The target was an LpdD-like chaperone-like domain-containing protein from Erysipelotrichales.

Target sequence: MRGICMKRTIEWMGKDLVIHVYNENGHIGSVVTGEPYIKENETHVTFNTWNQLGHKDDIVATMYVKAAVMKYHCVVSCICGIHLDHITPLEMQAIFNWVKEDIKTL

Starting minibinder sequence: QKKKIYKLDKSFLKERKGEEGYEVLKALYKIAELLSENGIPNIEMEFEEDGTRYELYVDENKTPYVYFEKLN

Predicted structure:
């Protein structure tokens, strides 16, 4: 199995958050923005998603946005660019596992 | 032709242990489990491995299903 070589950066834009998630050969596949709202004294997220043709990067971006909005209670935008030619199910699982662990460090 | 779609749960996996494609189906199950844990519904993914095409579906209730067919 190829190394997935994932990277993540996080920057504040005023009170809001910008997250970039990509691998070595990644290019922009999805942008997801989330906004917090309160319902029944609980924080919820409303999402807006842009996807480049046929990409599944929005799943990863959504995971980051949900986690960051729930933690920081601000607007969050995540730009995700993950590319692996002929990705296998095991490689996809490895990416999602990496994302799950990285989210714990937000 | 009528596509046969299977609910992708532990029972389905246990029935297919040791069969061709088991490791792929197991990986798809783990992906679906991880996505469900993160509250992500309405997923569709496609893979091709060892001459078989697999489709993973996760519906609006976060229930995973799989379809697969041999190519040729």
């Amino acid at each position: 199995m190829r190394g997935i070589c994932m990277k993540r950066t996080i920057e504040w834009m005023g009170k809001d958050l910008v997250i970039h998630v990509y691998n070595e050969n990644g290019h922009i596949g999805s942008v997801v923005t989330g906004e917090p709202y309160i319902k029944e004294n609980e924080t919820h997220v409303t999402f807006n998603t842009w996807n480049q043709l046929g990409h599944k990067d929005d799943i990863v971006a959504t995971m980051y946005v949900k986690a960051a909005v729930m933690k920081y209670h601000c607007v969050v935008s995540c730009i995700c660019g993950i590319h692996l030619d002929h990705i296998t199910p095991l490689e996809m699982q490895a990416i999602f596992n990496w994302v799950k662990e990285d989210i714990k460090t937000l | 032709q009528k596509k046969k779609i299977y609910k992708l749960d532990k029972s389905f996996l246990k029935e297919r242990k040791g069969e061709e494609g088991y490791e792929v189906l197991k990986a798809l199950y783990k992906i679906a489990e991880l996505l469900s844990e993160n509250g992500i519904p309405n997923i569709e993914m496609e893979f091709e491995e060892d001459g078989t095409r697999y489709e993973l579906y996760v519906d609006e209730n976060k229930t995973p299903y799989v379809y697969f067919e041999k190519l040729n």

All structures and effects described here were predicted by computation, and none was measured in the laboratory.

The first candidate introduced Gly39Trp and Phe47Thr into the starting binder, and the predicted effect was negative. In the template, meaning the best design so far, the strand residue Phe47 lay against target Thr88, Pro89 and Met92, while the loop residue Gly39 grazed target Lys66. The candidate could not be placed reliably on the target, so its contacts were unknown, and neither substitution could be blamed alone.

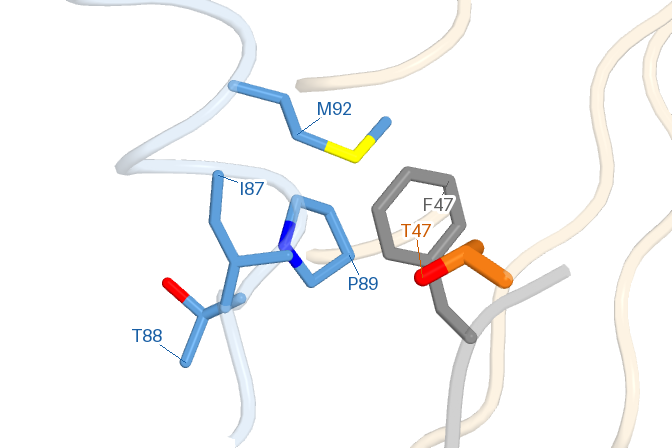
Phe47Thr, with the old side chain in gray, the new one in orange, and target Ile87, Thr88, Pro89 and Met92 in blue. Here and below, any dashes link polar atoms that lie close in one sampled model; the text counts only contacts that most of the models share.

Phe47Trp was predicted to be tolerated, without benefit. The indole covered target Thr88, Pro89 and Met92 as the phenyl ring had, suggesting that either aromatic group suited this patch. The template kept phenylalanine.

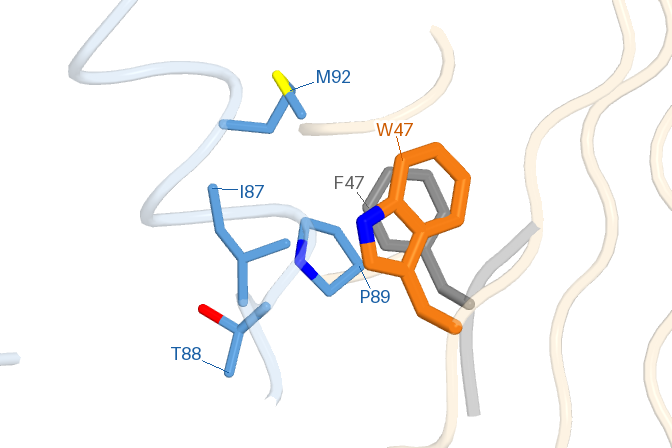
Phe47Trp beside target Ile87, Thr88, Pro89 and Met92.

Val24Asp with Ile43Val produced a large predicted gain and became the template. Binder position 24, in the second helix, still touched target Pro89, and position 43, in the first strand, still met target Ile59. Meanwhile, binder Ala27 reached target Gln93, and binder Leu34 left target Asn97. A polar residue at 24 or a smaller one at 43 may have let the helix settle differently, but their contributions were not separated.

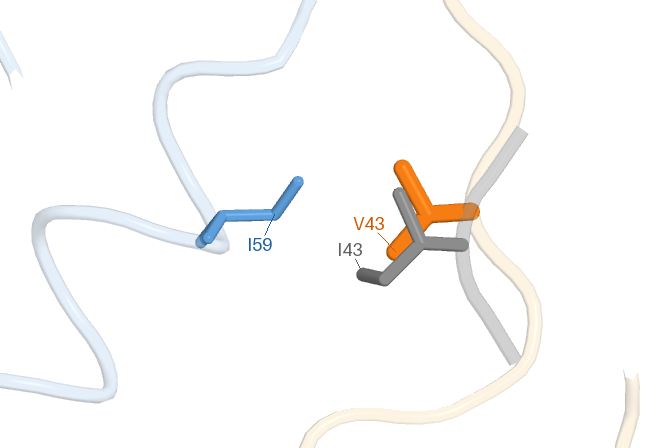
Ile43Val beside target Ile59.

Gly39Glu left the modelled interface essentially unchanged and was not retained. Neither residue made a lasting contact with the target from this loop, so the added carboxylate apparently found no partner.

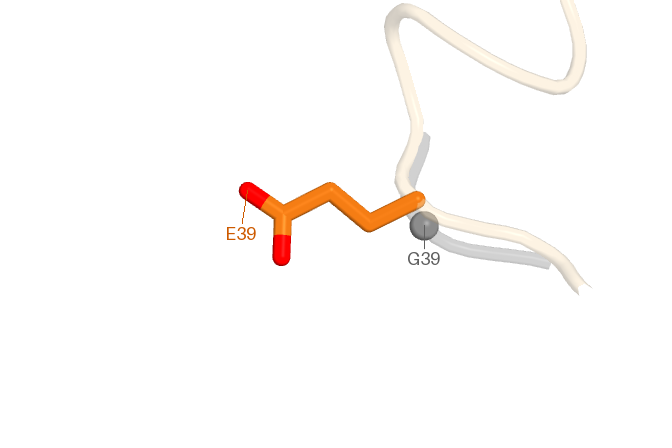
Gly39Glu, with no target residue near enough to be drawn.

With Glu49His, the modelled interface improved, and the substitution was carried forward. Both side chains rested against target Thr88 from the binder's first strand, so the contacts did not explain the gain. A largely neutral ring may have suited that surface better than a carboxylate, which is costly to shield from water.

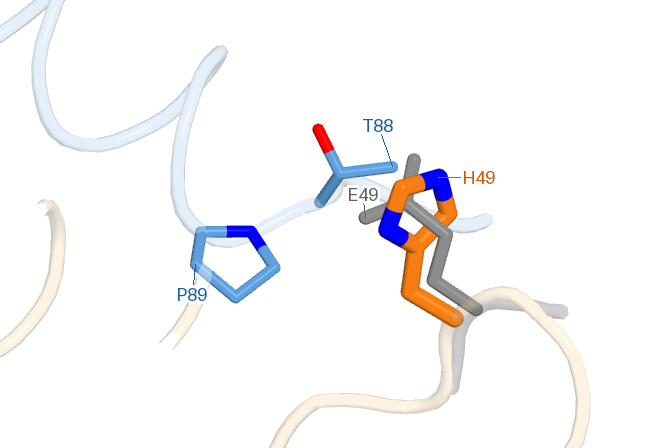
Glu49His beside target Thr88 and Pro89.

Asn38Phe was predicted to improve binding and also entered the template. At the end of the binder's second helix, asparagine had offered a backbone hydrogen bond to target Lys66. Phenylalanine preserved it and laid its ring against target Met63, Lys100 and Ile103, while binder Gly39 acquired its own backbone hydrogen bond to Lys66. The benefit probably came from burying nonpolar surface, which the methylene groups of a lysine can also supply.

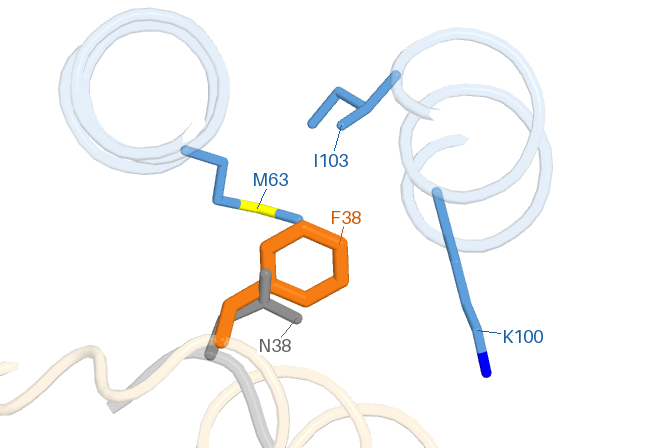
Asn38Phe among target Met63, Lys100 and Ile103.

Combining Asp24Leu with Ile31Met caused a large predicted loss. Leucine added target Leu90 to the aspartate's contact with Pro89. Methionine, midway along the same helix, kept the isoleucine's partners, target Met92, Gln93 and Phe96, and also reached Pro89. Binder Ile40 gained target Thr62, but binder Leu34 lost target Met63. Wider contact thus did not mean a better fit, though the cost could not be assigned to either substitution.

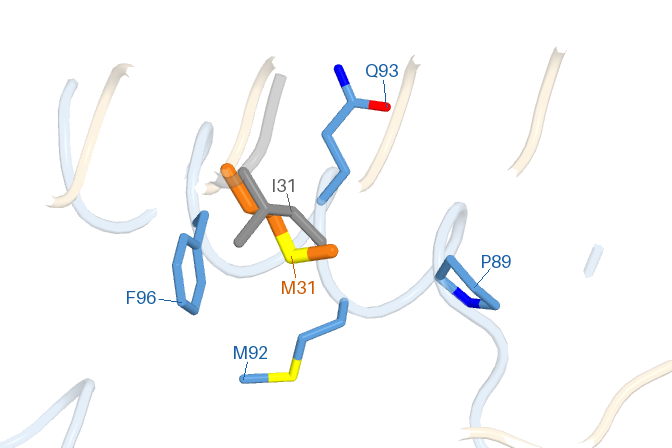
Ile31Met beside target Pro89, Met92, Gln93 and Phe96.

Val43Leu was predicted to be severely damaging. Leucine touched target Ile59 as valine had, but contacts shifted elsewhere. Binder Phe38 exchanged target Lys100 for packing against Lys66, and binder Phe47 lost target Ile87 and Thr88. New contacts from binder Leu35 and Ile40, to target Ile59 and Thr62 respectively, did not compensate. The longer, differently branched side chain may have altered how the whole binder sat.

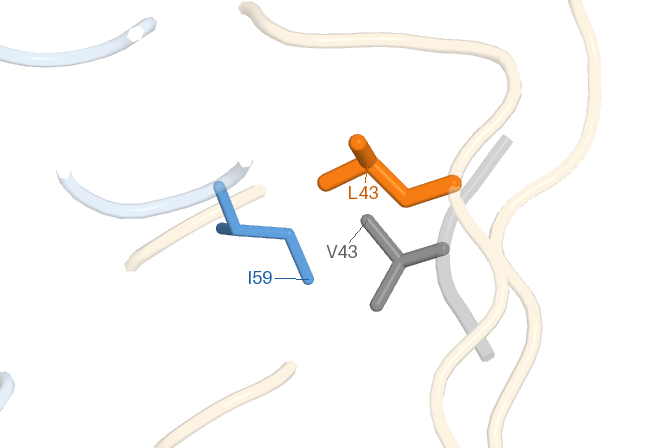
Val43Leu beside target Ile59.

The modelled interface deteriorated sharply with Ala27Leu and Lys30Thr, both in the second helix. Leucine met the same target residues as alanine, Pro89, Leu90 and Gln93, whereas threonine only brushed Gln93, against which lysine had rested. Binder Met45 gained target Met92. Crowding at 27, lost reach at 30, or both could have been responsible.

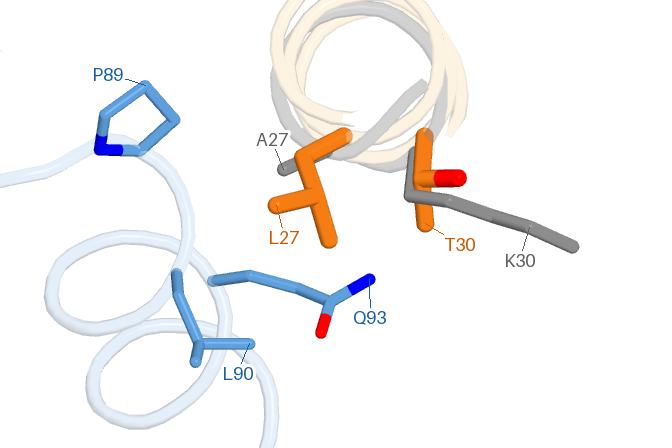
Ala27Leu and Lys30Thr beside target Pro89, Leu90 and Gln93.

For Asp24Trp with Ile31Thr, the predicted effect was strongly negative. Tryptophan spread beyond target Pro89 to Ile87, Thr88 and Met92, while threonine gave up Met92 and Gln93 and retained only Phe96. Despite some gains elsewhere, binder Ala27, Leu28 and Leu35 lost target Leu90, Pro89 and Phe96, respectively. Adding bulk at one point while removing nonpolar surface at another plausibly unseated the helix.

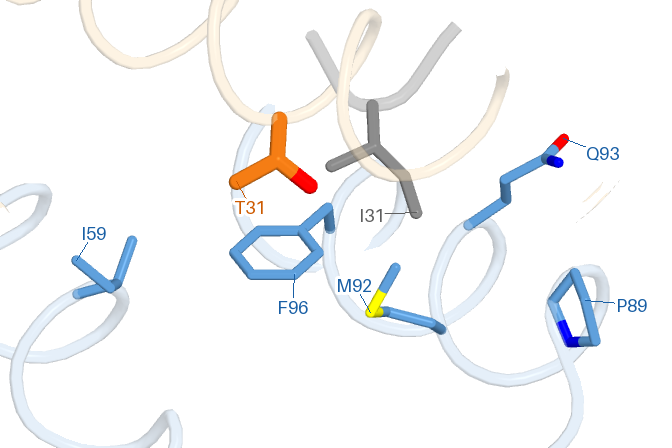
Ile31Thr with target Ile59, Pro89, Met92, Gln93 and Phe96.

Leu34Trp was predicted to impair binding greatly. The indole kept this helix position's contacts with target Met63, Phe96 and Lys100 and added Val99, but binder Phe38 lost Lys100. Lying a helical turn apart, the two aromatic side chains may have competed for space.

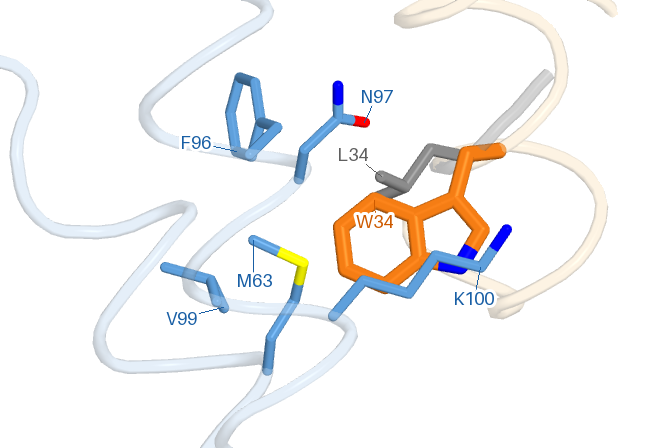
Leu34Trp among target Met63, Phe96, Asn97, Val99 and Lys100.

The predicted effect of Gly39Gln was neutral, and glycine stayed. The loop's hydrogen bond to target Lys66 persisted, as was reasonable for an interaction made through the backbone, and the amide side chain added no contact.

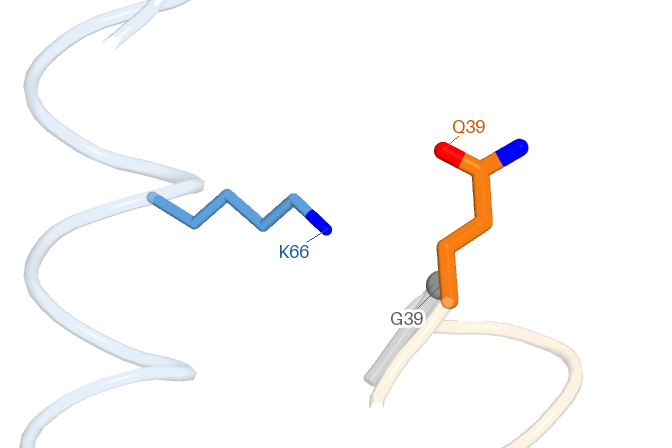
Gly39Gln beside target Lys66.

Glu19Lys together with Gly39Glu brought neither a predicted gain nor a loss, leaving the template as it was. Binder loop position 19 had no stable target partner with either charge. Glu39 now formed a salt bridge with target Lys66 in place of the backbone hydrogen bond. Such pairs often yield little at a protein surface, where water competes for both charges.

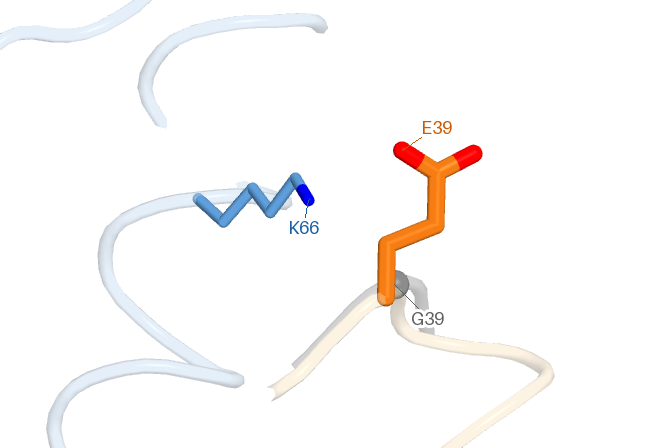
Gly39Glu beside target Lys66.

A large predicted loss followed Glu48Pro. Glutamate had only skimmed target Ile87, and proline lay just as lightly against His86 and Ile87, while binder Tyr54 gained target Pro89. These contacts hardly explained the loss. Proline lacks an amide hydrogen and restricts the backbone, so it may have distorted the binder strand carrying Phe47 and His49.

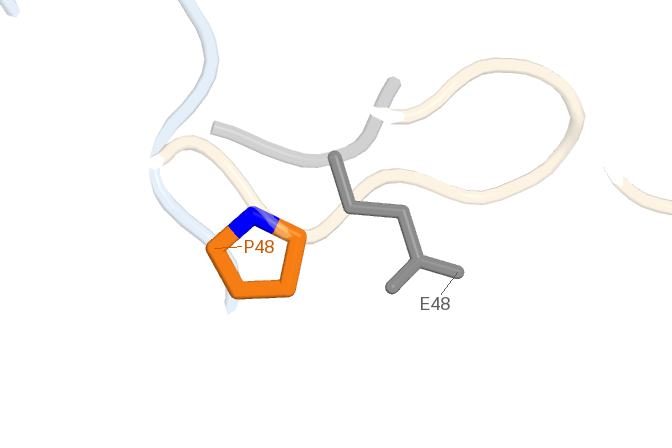
Glu48Pro, with no target residue close enough to be shown.

Ala27Tyr was predicted to be highly damaging. Tyrosine faced target Pro89, Leu90 and Gln93, exactly the partners of alanine, so no lost contact accounted for the result. The helix probably approached too closely here to admit a large side chain, in keeping with the earlier candidate containing Leu27.

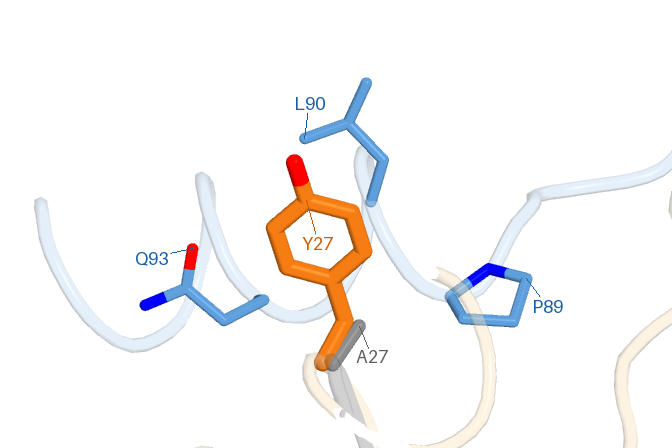
Ala27Tyr beside target Pro89, Leu90 and Gln93.

With Ile31Phe, the modelled interface deteriorated greatly. The ring kept target Met92 and Phe96 but lost Gln93. Binder Leu34 and Leu35 parted from target Met63 and Phe96, respectively, and the hydrogen bond between binder Gly39 and target Lys66 disappeared. The rigid ring seemed to wedge the remainder of the helix away from the target.

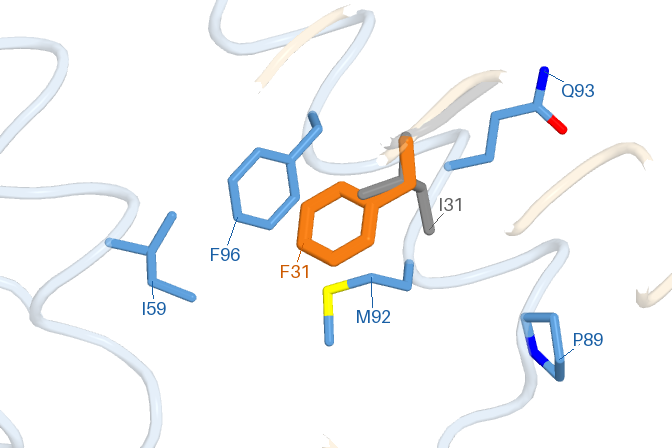
Ile31Phe with target Ile59, Pro89, Met92, Gln93 and Phe96.

Ile31Val had a negative predicted effect, though less severe than that of phenylalanine. Valine retained target Met92, Gln93 and Phe96, and binder Met45 gained Met92. Being one carbon smaller than isoleucine, it presumably filled the same site less completely.

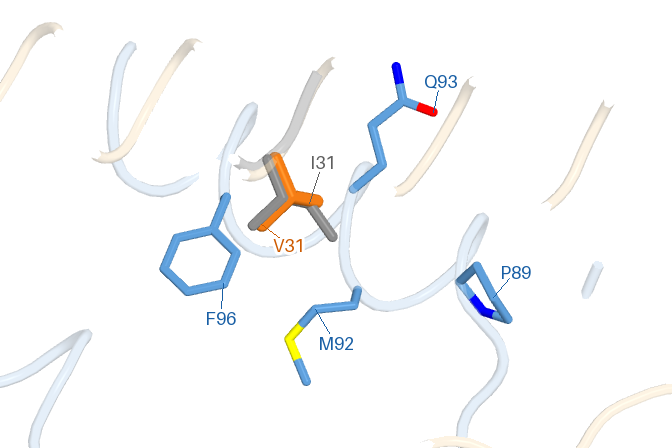
Ile31Val beside target Pro89, Met92, Gln93 and Phe96.

Phe47Asp was predicted to impair binding severely. Phenylalanine had spanned target Ile87, Thr88, Pro89 and Met92, whereas aspartate held no persistent contact, and binder His49 moved from target Thr88 to His86. A short, charged side chain apparently could not replace a ring on this largely nonpolar patch.

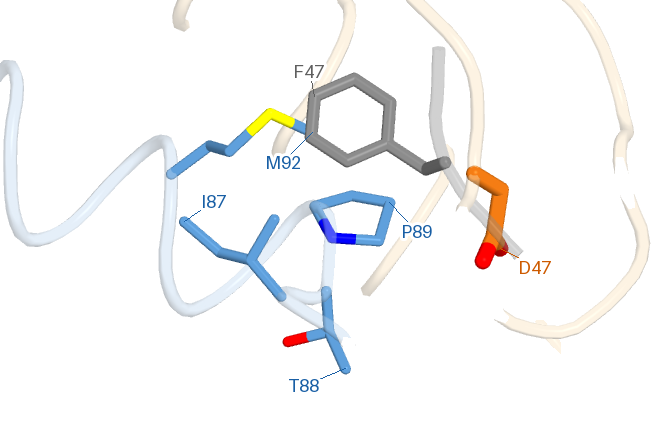
Phe47Asp with target Ile87, Thr88, Pro89 and Met92.

The best design overall carried Val24Asp, Asn38Phe, Ile43Val and Glu49His. It showed a large predicted gain over the starting binder, and its interface was modelled with confidence.

Final sequence: QKKKIYKLDKSFLKERKGEEGYEDLKALYKIAELLSEFGIPNVEMEFEHDGTRYELYVDENKTPYVYFEKLN

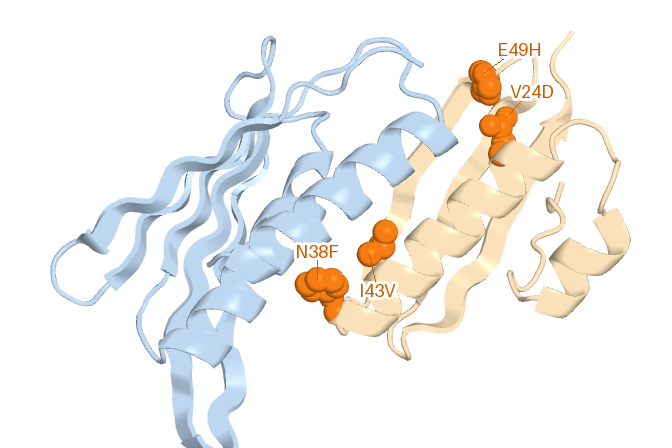
The final complex, with the target in pale blue, the binder in pale orange and the side chains that differ from the start as orange spheres.

The predictions favored a binder whose helix and strand fitted closely over the target's nonpolar surface. On the helix, this meant a small alanine at 27 against target Pro89 and Leu90, isoleucine at 31 against Met92 and Phe96, leucine at 34 against Met63 and Phe96, and phenylalanine at 38 against Met63, Lys100 and Ile103. On the strand, it meant an aromatic ring at 47 over target Pro89 and Met92, and histidine at 49 beside Thr88. Binder Val43 and Asp24 were favored as a pair, while glutamine or glutamate at 39 offered no advantage over glycine.

The predictions disfavored extra bulk at binder positions 27, 34 and 43, either a larger or a smaller residue at 31, aspartate at 47 and proline within the strand at 48. Large hydrophobic residues at 24 appeared only in poorer candidates, but always alongside a change at 31. Added bulk was advantageous where it covered new nonpolar surface and left the existing contacts in place.